Point mutations in a minibinder directed at a Planctomycetota arginine repressor

The target is an arginine repressor from Planctomycetota, or possibly one domain of that protein. The site lies mainly on its β-strands and the adjoining loops, where a hydrophobic patch is bordered by polar residues and a pair of aspartates.

Target sequence: MAAKEDRQAAIRRLVAEGTVATQAQMRKALKARGMAVDQSTLSRDFIELGIRKVAGKYIVDAVVAPPVGDVDLSALVVRWTTCGPHQIVMHTTIGQAQGVSIAIDQKAEPAIVATLAGDDTILVLTKSRRSQAVVLRRLAQWFGDKHEA

Starting binder, a helical miniprotein of 75 residues: SYAEIAEILLEALRSLSKDKKELKKEAKIYKKFIRSLKRSIRRSSDSDPEKRKAKMKLMALAAKIYAELAERLAQ

Backbone model:
């Protein structure tokens, strides 16, 4: 892998772990892993990865970067329900709908036609009740059973 | 694509039963989704104009669908 890709993967993991709260701490942690960077390079990485500081903690903006395995996506999904055979509405914590939607898209589930994300709400579109049933099982596998009838 | 999404959503409306309970549920879903889209537009600095344009088009589609649900509920 290119050095930039390795570095940015490490940054995502450290953000997900929640063990660093400043750029100085991030630079130290990266140096310990053999990835010394200056502050301007780290700042560009944060921009490219969509990392922001909220309430004193770094988060990944799911709109810019795909969710990584260290982020507990099931904690971001509150519940979902159906209406008719063509729609599943998912509720997420505030600001997380686009990141969860990207994670769903990355599963490449053929039964999902599309996901449409707002701020805390996702519409998951299916063509039939059979496809909807498949997707309901997948959501429970991916995020835990949070289906509300 | 936007056209494919619009066709699926409009097909869903055409295939709904005359069950007003289901129509009311779907109307609440679209109302909440429209609010969620408005919040998403306000929260993003919209440094990406293509993303903002796509969200505005989606909100317009959701509003049209909500209006059709409201019309059916009045029947």

All structures and outcomes here are computed rather than measured, so every statement about binding is a prediction from a modeled interface. Each candidate carries one mutation and is compared with the baseline, the best design up to that point.

(1) The Phe33→Leu variant of the binder is predicted to keep about the same affinity. Phe33, in helix 2, rests against the target's Leu116, Thr121 and Leu123, whereas the smaller leucine retains only Leu123. Leucine is still hydrophobic, which may be why the reduced contact is tolerated. The starting design remains the baseline.

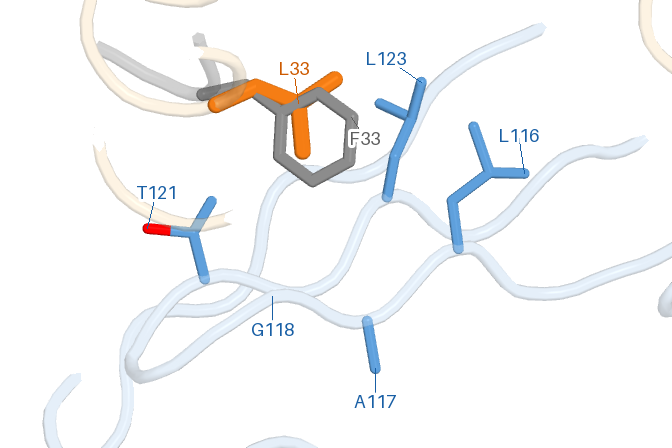
Phe33→Leu, with the old side chain in gray, the new one in orange and target residues, including Leu116, Thr121 and Leu123, in blue. The close-ups each come from a single predicted structure, whose polar contacts are dashed; a bond that most other predictions lack is treated as absent in the text.

(2) In this binder, Tyr30→Arg reduces predicted binding. Tyr30 of helix 2 both lies against the target's Gln87 and forms a hydrogen bond with it. Arginine preserves the bond but loses the packing, which suggests that the aromatic ring supplies something a flexible, charged side chain does not. Tyrosine is retained.

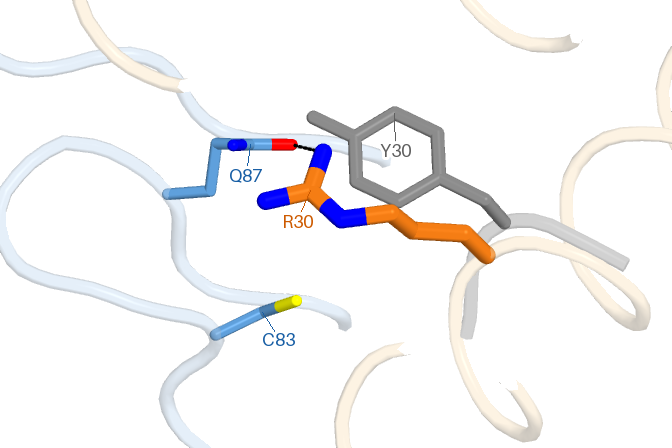
Tyr30→Arg near target Cys83 and Gln87, with the old binder laid onto the new pose.

(3) With Arg39→His, the binder underperforms the baseline in the model. Arg39, in helix 2, contacts the target's Asp119 and forms a salt bridge with its neighbor Asp120. Histidine keeps the first contact but not the salt bridge. Being shorter and mostly uncharged at neutral pH, it is probably a poorer partner for this acidic loop, and it is not adopted.

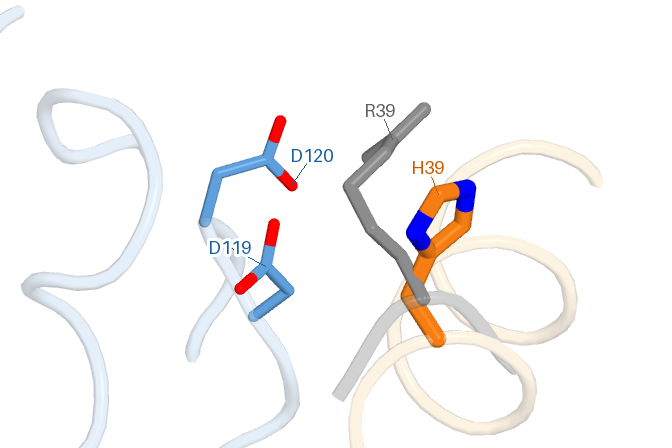
Arg39→His beside target Asp119 and Asp120.

(4) With Ser36→His, the computed affinity for the target falls sharply. Ser36 of helix 2 forms hydrogen bonds with the target backbone at Asp119, Asp120 and Thr121, and with the Asp120 side chain. The variant cannot be placed reliably on the target, so its contacts are unknown. A likely cause is that an imidazole ring does not fit where a small hydroxyl tucks into the loop. Serine stays.

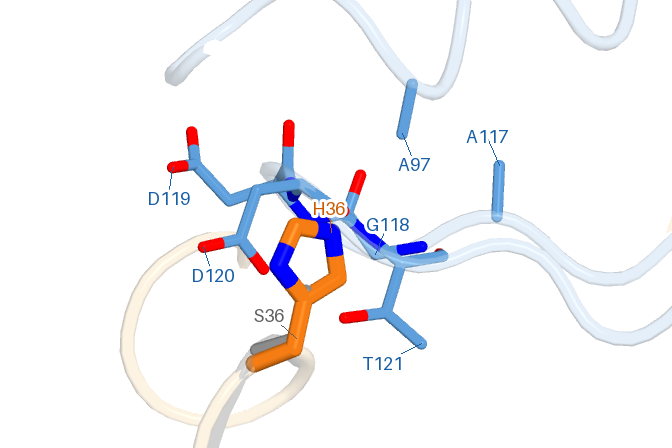
Ser36→His laid onto the earlier design's pose, near target Asp119, Asp120 and Thr121.

(5) Grafting Lys25→Arg onto the baseline improves its predicted grip on the target. At this helix 2 position, both residues form hydrogen bonds with the target's Thr81 and the backbone of Thr82. The flat guanidinium group may offer better bonding geometry, but the unchanged partners do not by themselves explain the gain. This candidate becomes the baseline.

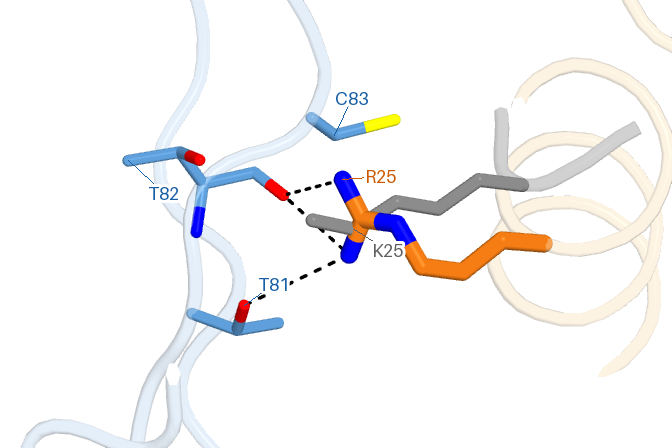
Lys25→Arg beside target Thr81, Thr82 and Cys83.

(6) Relative to the baseline, Lys32→Met does not appreciably alter the modeled association. Lys32, in helix 2, leans on the target's His91 and sits close to a like charge, target Arg79. Methionine keeps the His91 contact and removes the charge. The lack of benefit suggests that any repulsion is minor, and lysine is kept.

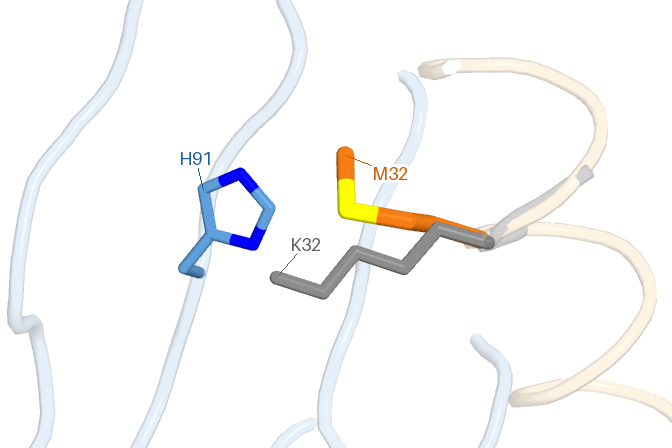
Lys32→Met beside target His91, with the old binder laid onto the new pose.

(7) The Leu9→Asp variant suffers a large loss of predicted affinity. In the baseline, Leu9 of helix 1 only grazes the target's Gln87, Leu123 and Leu125, and the variant yields no dependable bound arrangement. Placing a carboxylate beside two leucines may be costly, or aspartate may destabilize the binder's own helix. The mutation is discarded.

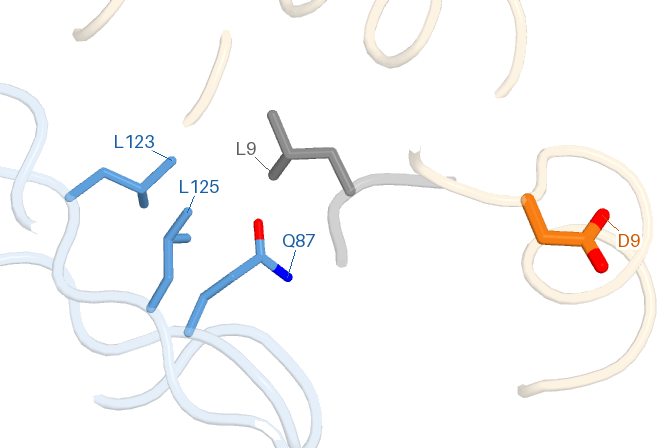
Leu9→Asp laid onto the earlier design's pose, near target Gln87, Leu123 and Leu125.

(8) In this binder, Ala12→Arg reduces computed binding. Ala12 of helix 1 makes marginal contact with the target's His86 and Gln87. Arginine reaches farther and presses against target Gly84 and Gln87, while binder Tyr30 loses its packing on Gln87. The long side chain may crowd this edge of the site, so its added contacts need not be favorable. Alanine remains.

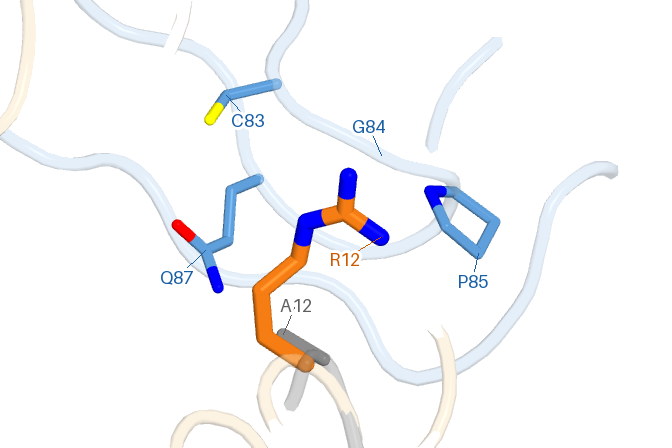
Ala12→Arg near target Gly84, Pro85 and Gln87, with the old binder laid onto the new pose.

(9) With Leu37→Phe, the binder is predicted to outperform the baseline. Leu37, in helix 2, scarcely reaches the target's Ala117 and Gly118, whereas phenylalanine settles against Ala117. These small target residues plausibly leave room for a ring. Elsewhere, binder Glu26 gains a hydrogen bond to the target's Gly84 backbone and binder Ser36 gains one to target Asp119, while binder Tyr30 and Leu58 lose their packing on target Gln87 and Leu116, respectively. The benefit may therefore involve a wider adjustment of the interface. Phe37 is carried forward with Arg25.

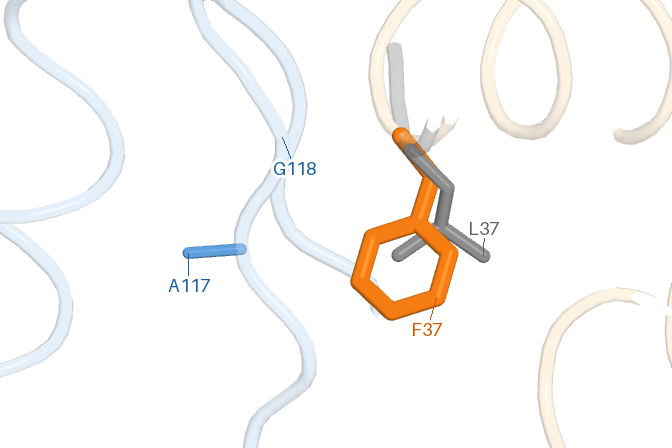
Leu37→Phe near target Ala117 and Gly118, with the old binder laid onto the new pose.

(10) With Ser15→Lys, the expected affinity falls steeply. Ser15, in a binder loop, brushes the target's Pro85, and lysine adds only a glancing contact with target His86. Farther away, binder Lys32 and Phe37 lose their packing on target His91 and Ala117, while binder Phe33 gains contact with target Ile122 and binder Ser40 forms a hydrogen bond with target Gln98. Helix 2 may be seated less well, although the local contacts do not explain so large a loss. Serine is kept.

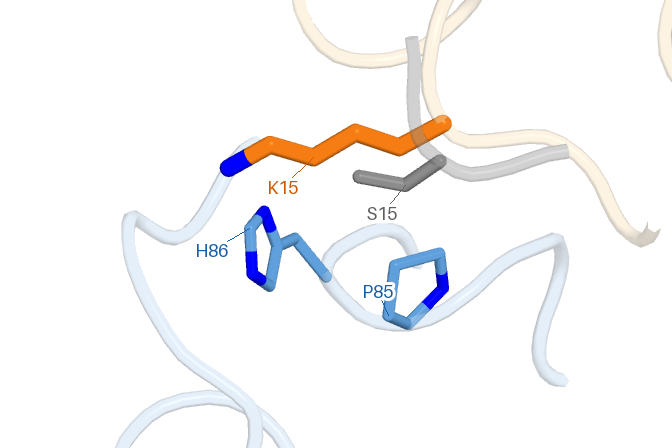
Ser15→Lys beside target Pro85 and His86.

(11) Introducing the reversion Arg25→Lys into the baseline greatly loosens its modeled grip. Lysine keeps the hydrogen bond to the target's Thr81, but its backbone partner changes from Thr82 to Ala149, the last residue of the target chain. Lysine also fares worse in the comparison of candidate 5, where it does reach Thr82, so the switch is unlikely to be the whole explanation. Both results point to a preference for the guanidinium group, and Arg25 stays.

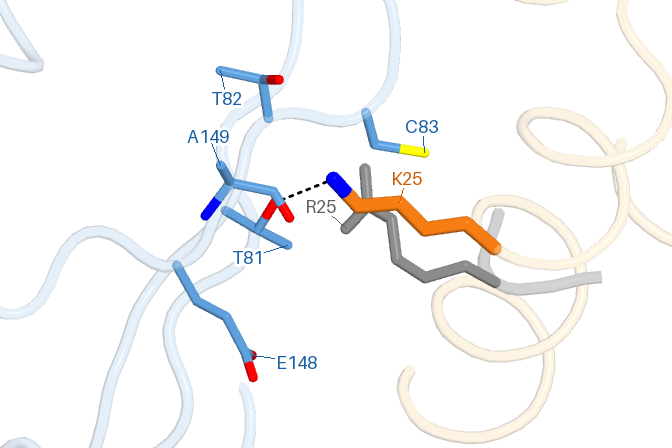
Arg25→Lys near target Thr81, Thr82 and Ala149.

(12) Relative to the baseline, Glu50→Lys weakens the predicted association. Neither residue at this helix 3 position has a persistent contact with the target, yet binder Glu26 loses its hydrogen bond to the target's Gly84 backbone. The charge reversal may act indirectly, by a route the contacts do not reveal. It is not adopted.

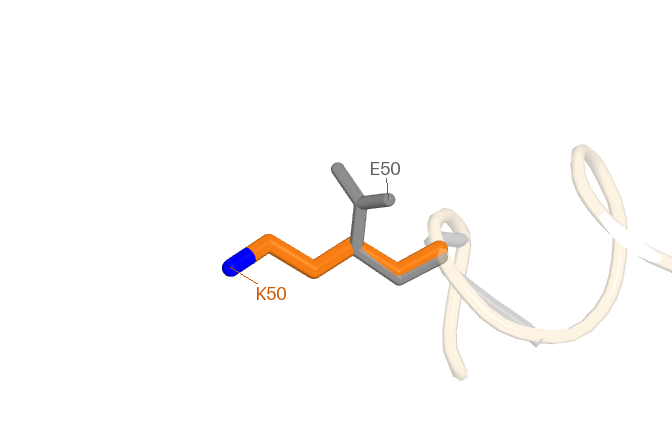
Glu50→Lys, with the old binder laid onto the new pose and no target residue close enough to draw.

(13) The Tyr30→Trp variant gains predicted affinity. In the baseline, Tyr30 contacts the target's Cys83 and forms a hydrogen bond with Gln87. Tryptophan gives up that bond and spreads across target Cys83, Gln87 and Leu123. Binder Ser40 also gains a hydrogen bond to the target's Ala117 backbone, and binder Leu58 again meets target Leu116. Together with candidate 2, this suggests that aromatic surface matters more here than the bond to Gln87. Trp30 joins the baseline.

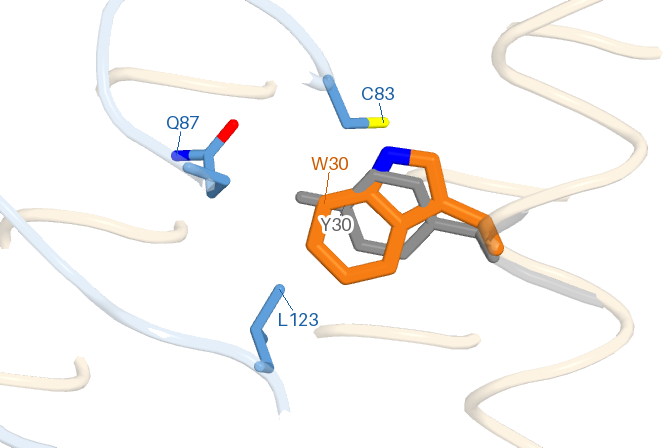
Tyr30→Trp beside target Cys83, Gln87 and Leu123.

(14) In this binder, Leu58→Tyr makes little difference to computed binding. Both side chains extend from helix 3 to lie against the target's Leu116. The ring and its hydroxyl find no additional partner, so leucine appears sufficient for this hydrophobic contact. The baseline is unchanged.

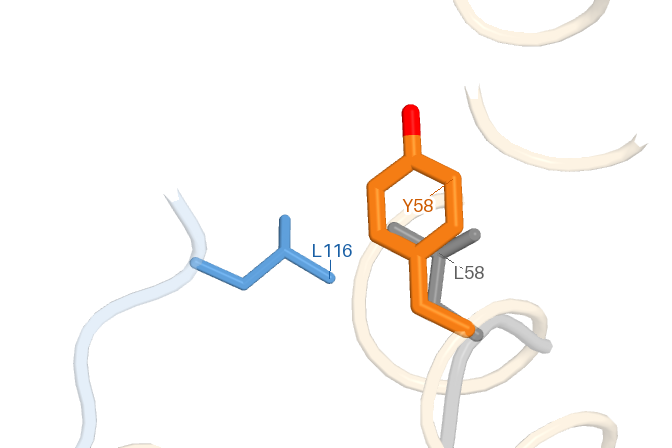
Leu58→Tyr beside target Leu116.

(15) With Ile5→Val, the binder performs like the baseline in the model. Ile5 of helix 1 covers the target's Ala114, Leu116 and Leu125. Valine, one carbon smaller, loses Ala114, and the hydrogen bond from binder Ser40 to the target's Ala117 backbone also disappears. Contact with both leucines survives and may be enough. Isoleucine is retained.

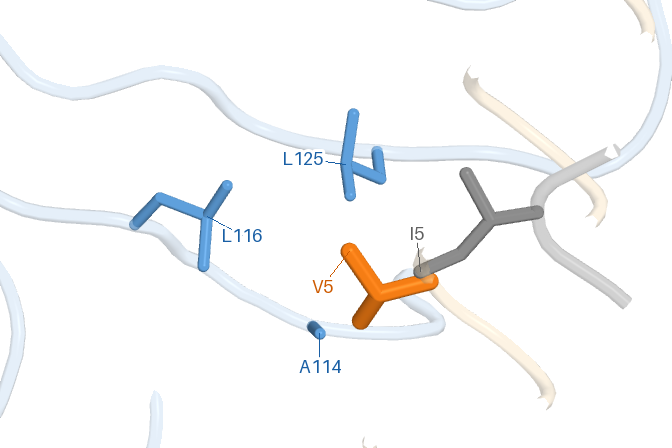
Ile5→Val beside target Ala114, Leu116 and Leu125.

(16) With Arg43→Lys, the predicted affinity stays about where it was. Arg43, in helix 2, forms a salt bridge with the target's Asp119 in the starting design but only skims it in the present baseline. Lysine does the same and preserves the positive charge, which probably accounts for the tolerance. Arginine remains.

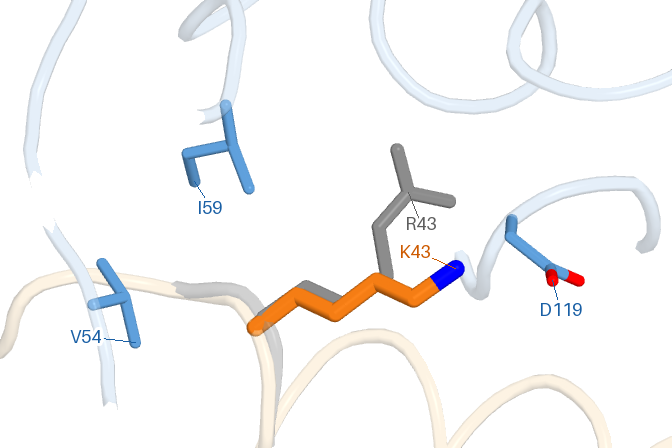
Arg43→Lys with target Val54, Ile59 and Asp119, the old binder being laid onto the new pose.

(17) Grafting Leu10→Glu onto the baseline leaves its expected grip essentially unchanged. Neither side chain at this helix 1 position engages the target consistently. The contrast with candidate 7 is plausible for a helix, in which successive residues point about 100° apart and can have very different surroundings. The mutation is not carried forward.

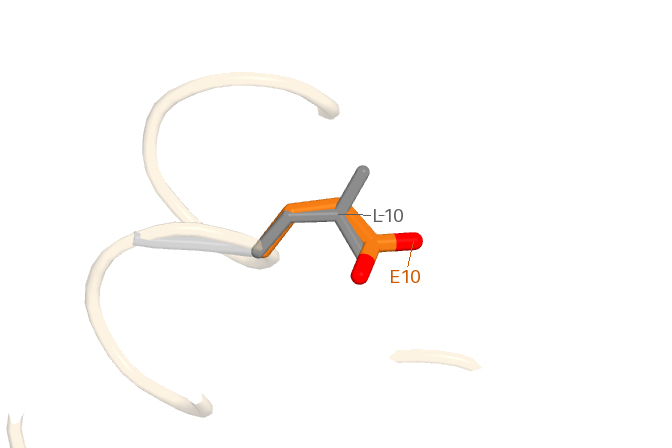
Leu10→Glu, with the old binder laid onto the new pose and no target residue near enough to show.

(18) Relative to the baseline, Glu4→Ala does not appreciably alter the computed association. Glu4 of helix 1 rests on the target's Val113 and forms a salt bridge with target Lys127, while alanine keeps only a faint contact with Val113. The ion pair may be worth little because water competes for both charges. The baseline stands.

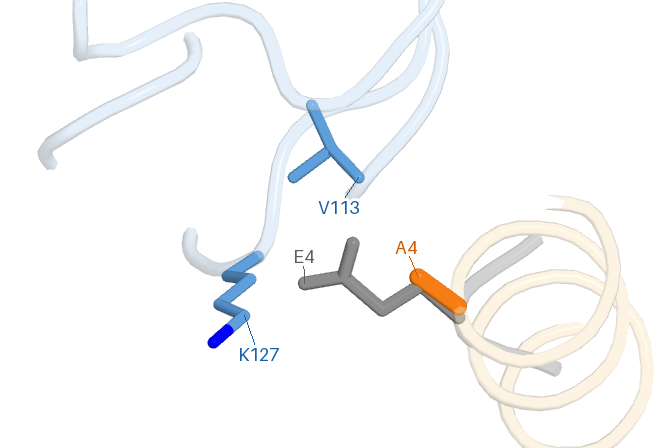
Glu4→Ala beside target Val113 and Lys127.

The best design overall is candidate 13, which combines Lys25→Arg, Tyr30→Trp and Leu37→Phe, all in helix 2. It is predicted to bind far better than the starting design, and its interface is modeled with confidence.

Final sequence: SYAEIAEILLEALRSLSKDKKELKREAKIWKKFIRSFKRSIRRSSDSDPEKRKAKMKLMALAAKIYAELAERLAQ

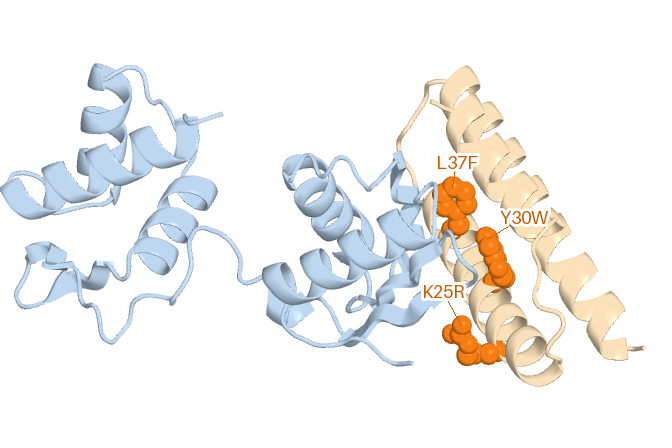
The final complex, with the target in pale blue, the binder in pale orange and the side chains that differ from the start as orange spheres.

The predictions favor a binder whose helix 2 presents aromatic side chains between two polar anchors. At one end, position 25 prefers arginine to lysine for hydrogen bonding with the target's Thr81 and Thr82. At the other, a small serine at 36 and a positively charged arginine at 39 engage the target loop bearing Asp119 and Asp120. Tryptophan at 30 suits the target surface formed by Cys83, Gln87 and Leu123, and phenylalanine at 37 suits the space beside target Ala117.

Binder Ile5, Ile8, Ile29, Phe33 and Leu58 cover the rest of the hydrophobic patch. Valine at 5, leucine at 33 and tyrosine at 58 are each tolerated singly, while positions 8 and 29 are untested. The charges at binder positions 4 and 32 appear individually dispensable, and lysine serves about as well as arginine at 43.

In the binder, the predictions weigh most heavily against histidine at 36, aspartate at 9, lysine at 15 and a return to lysine at 25. They also disfavor arginine at 12 or 30, histidine at 39 and lysine at 50. Several of these positions have little or no contact with the target, so sparse contact alone does not mark a residue as safe to change.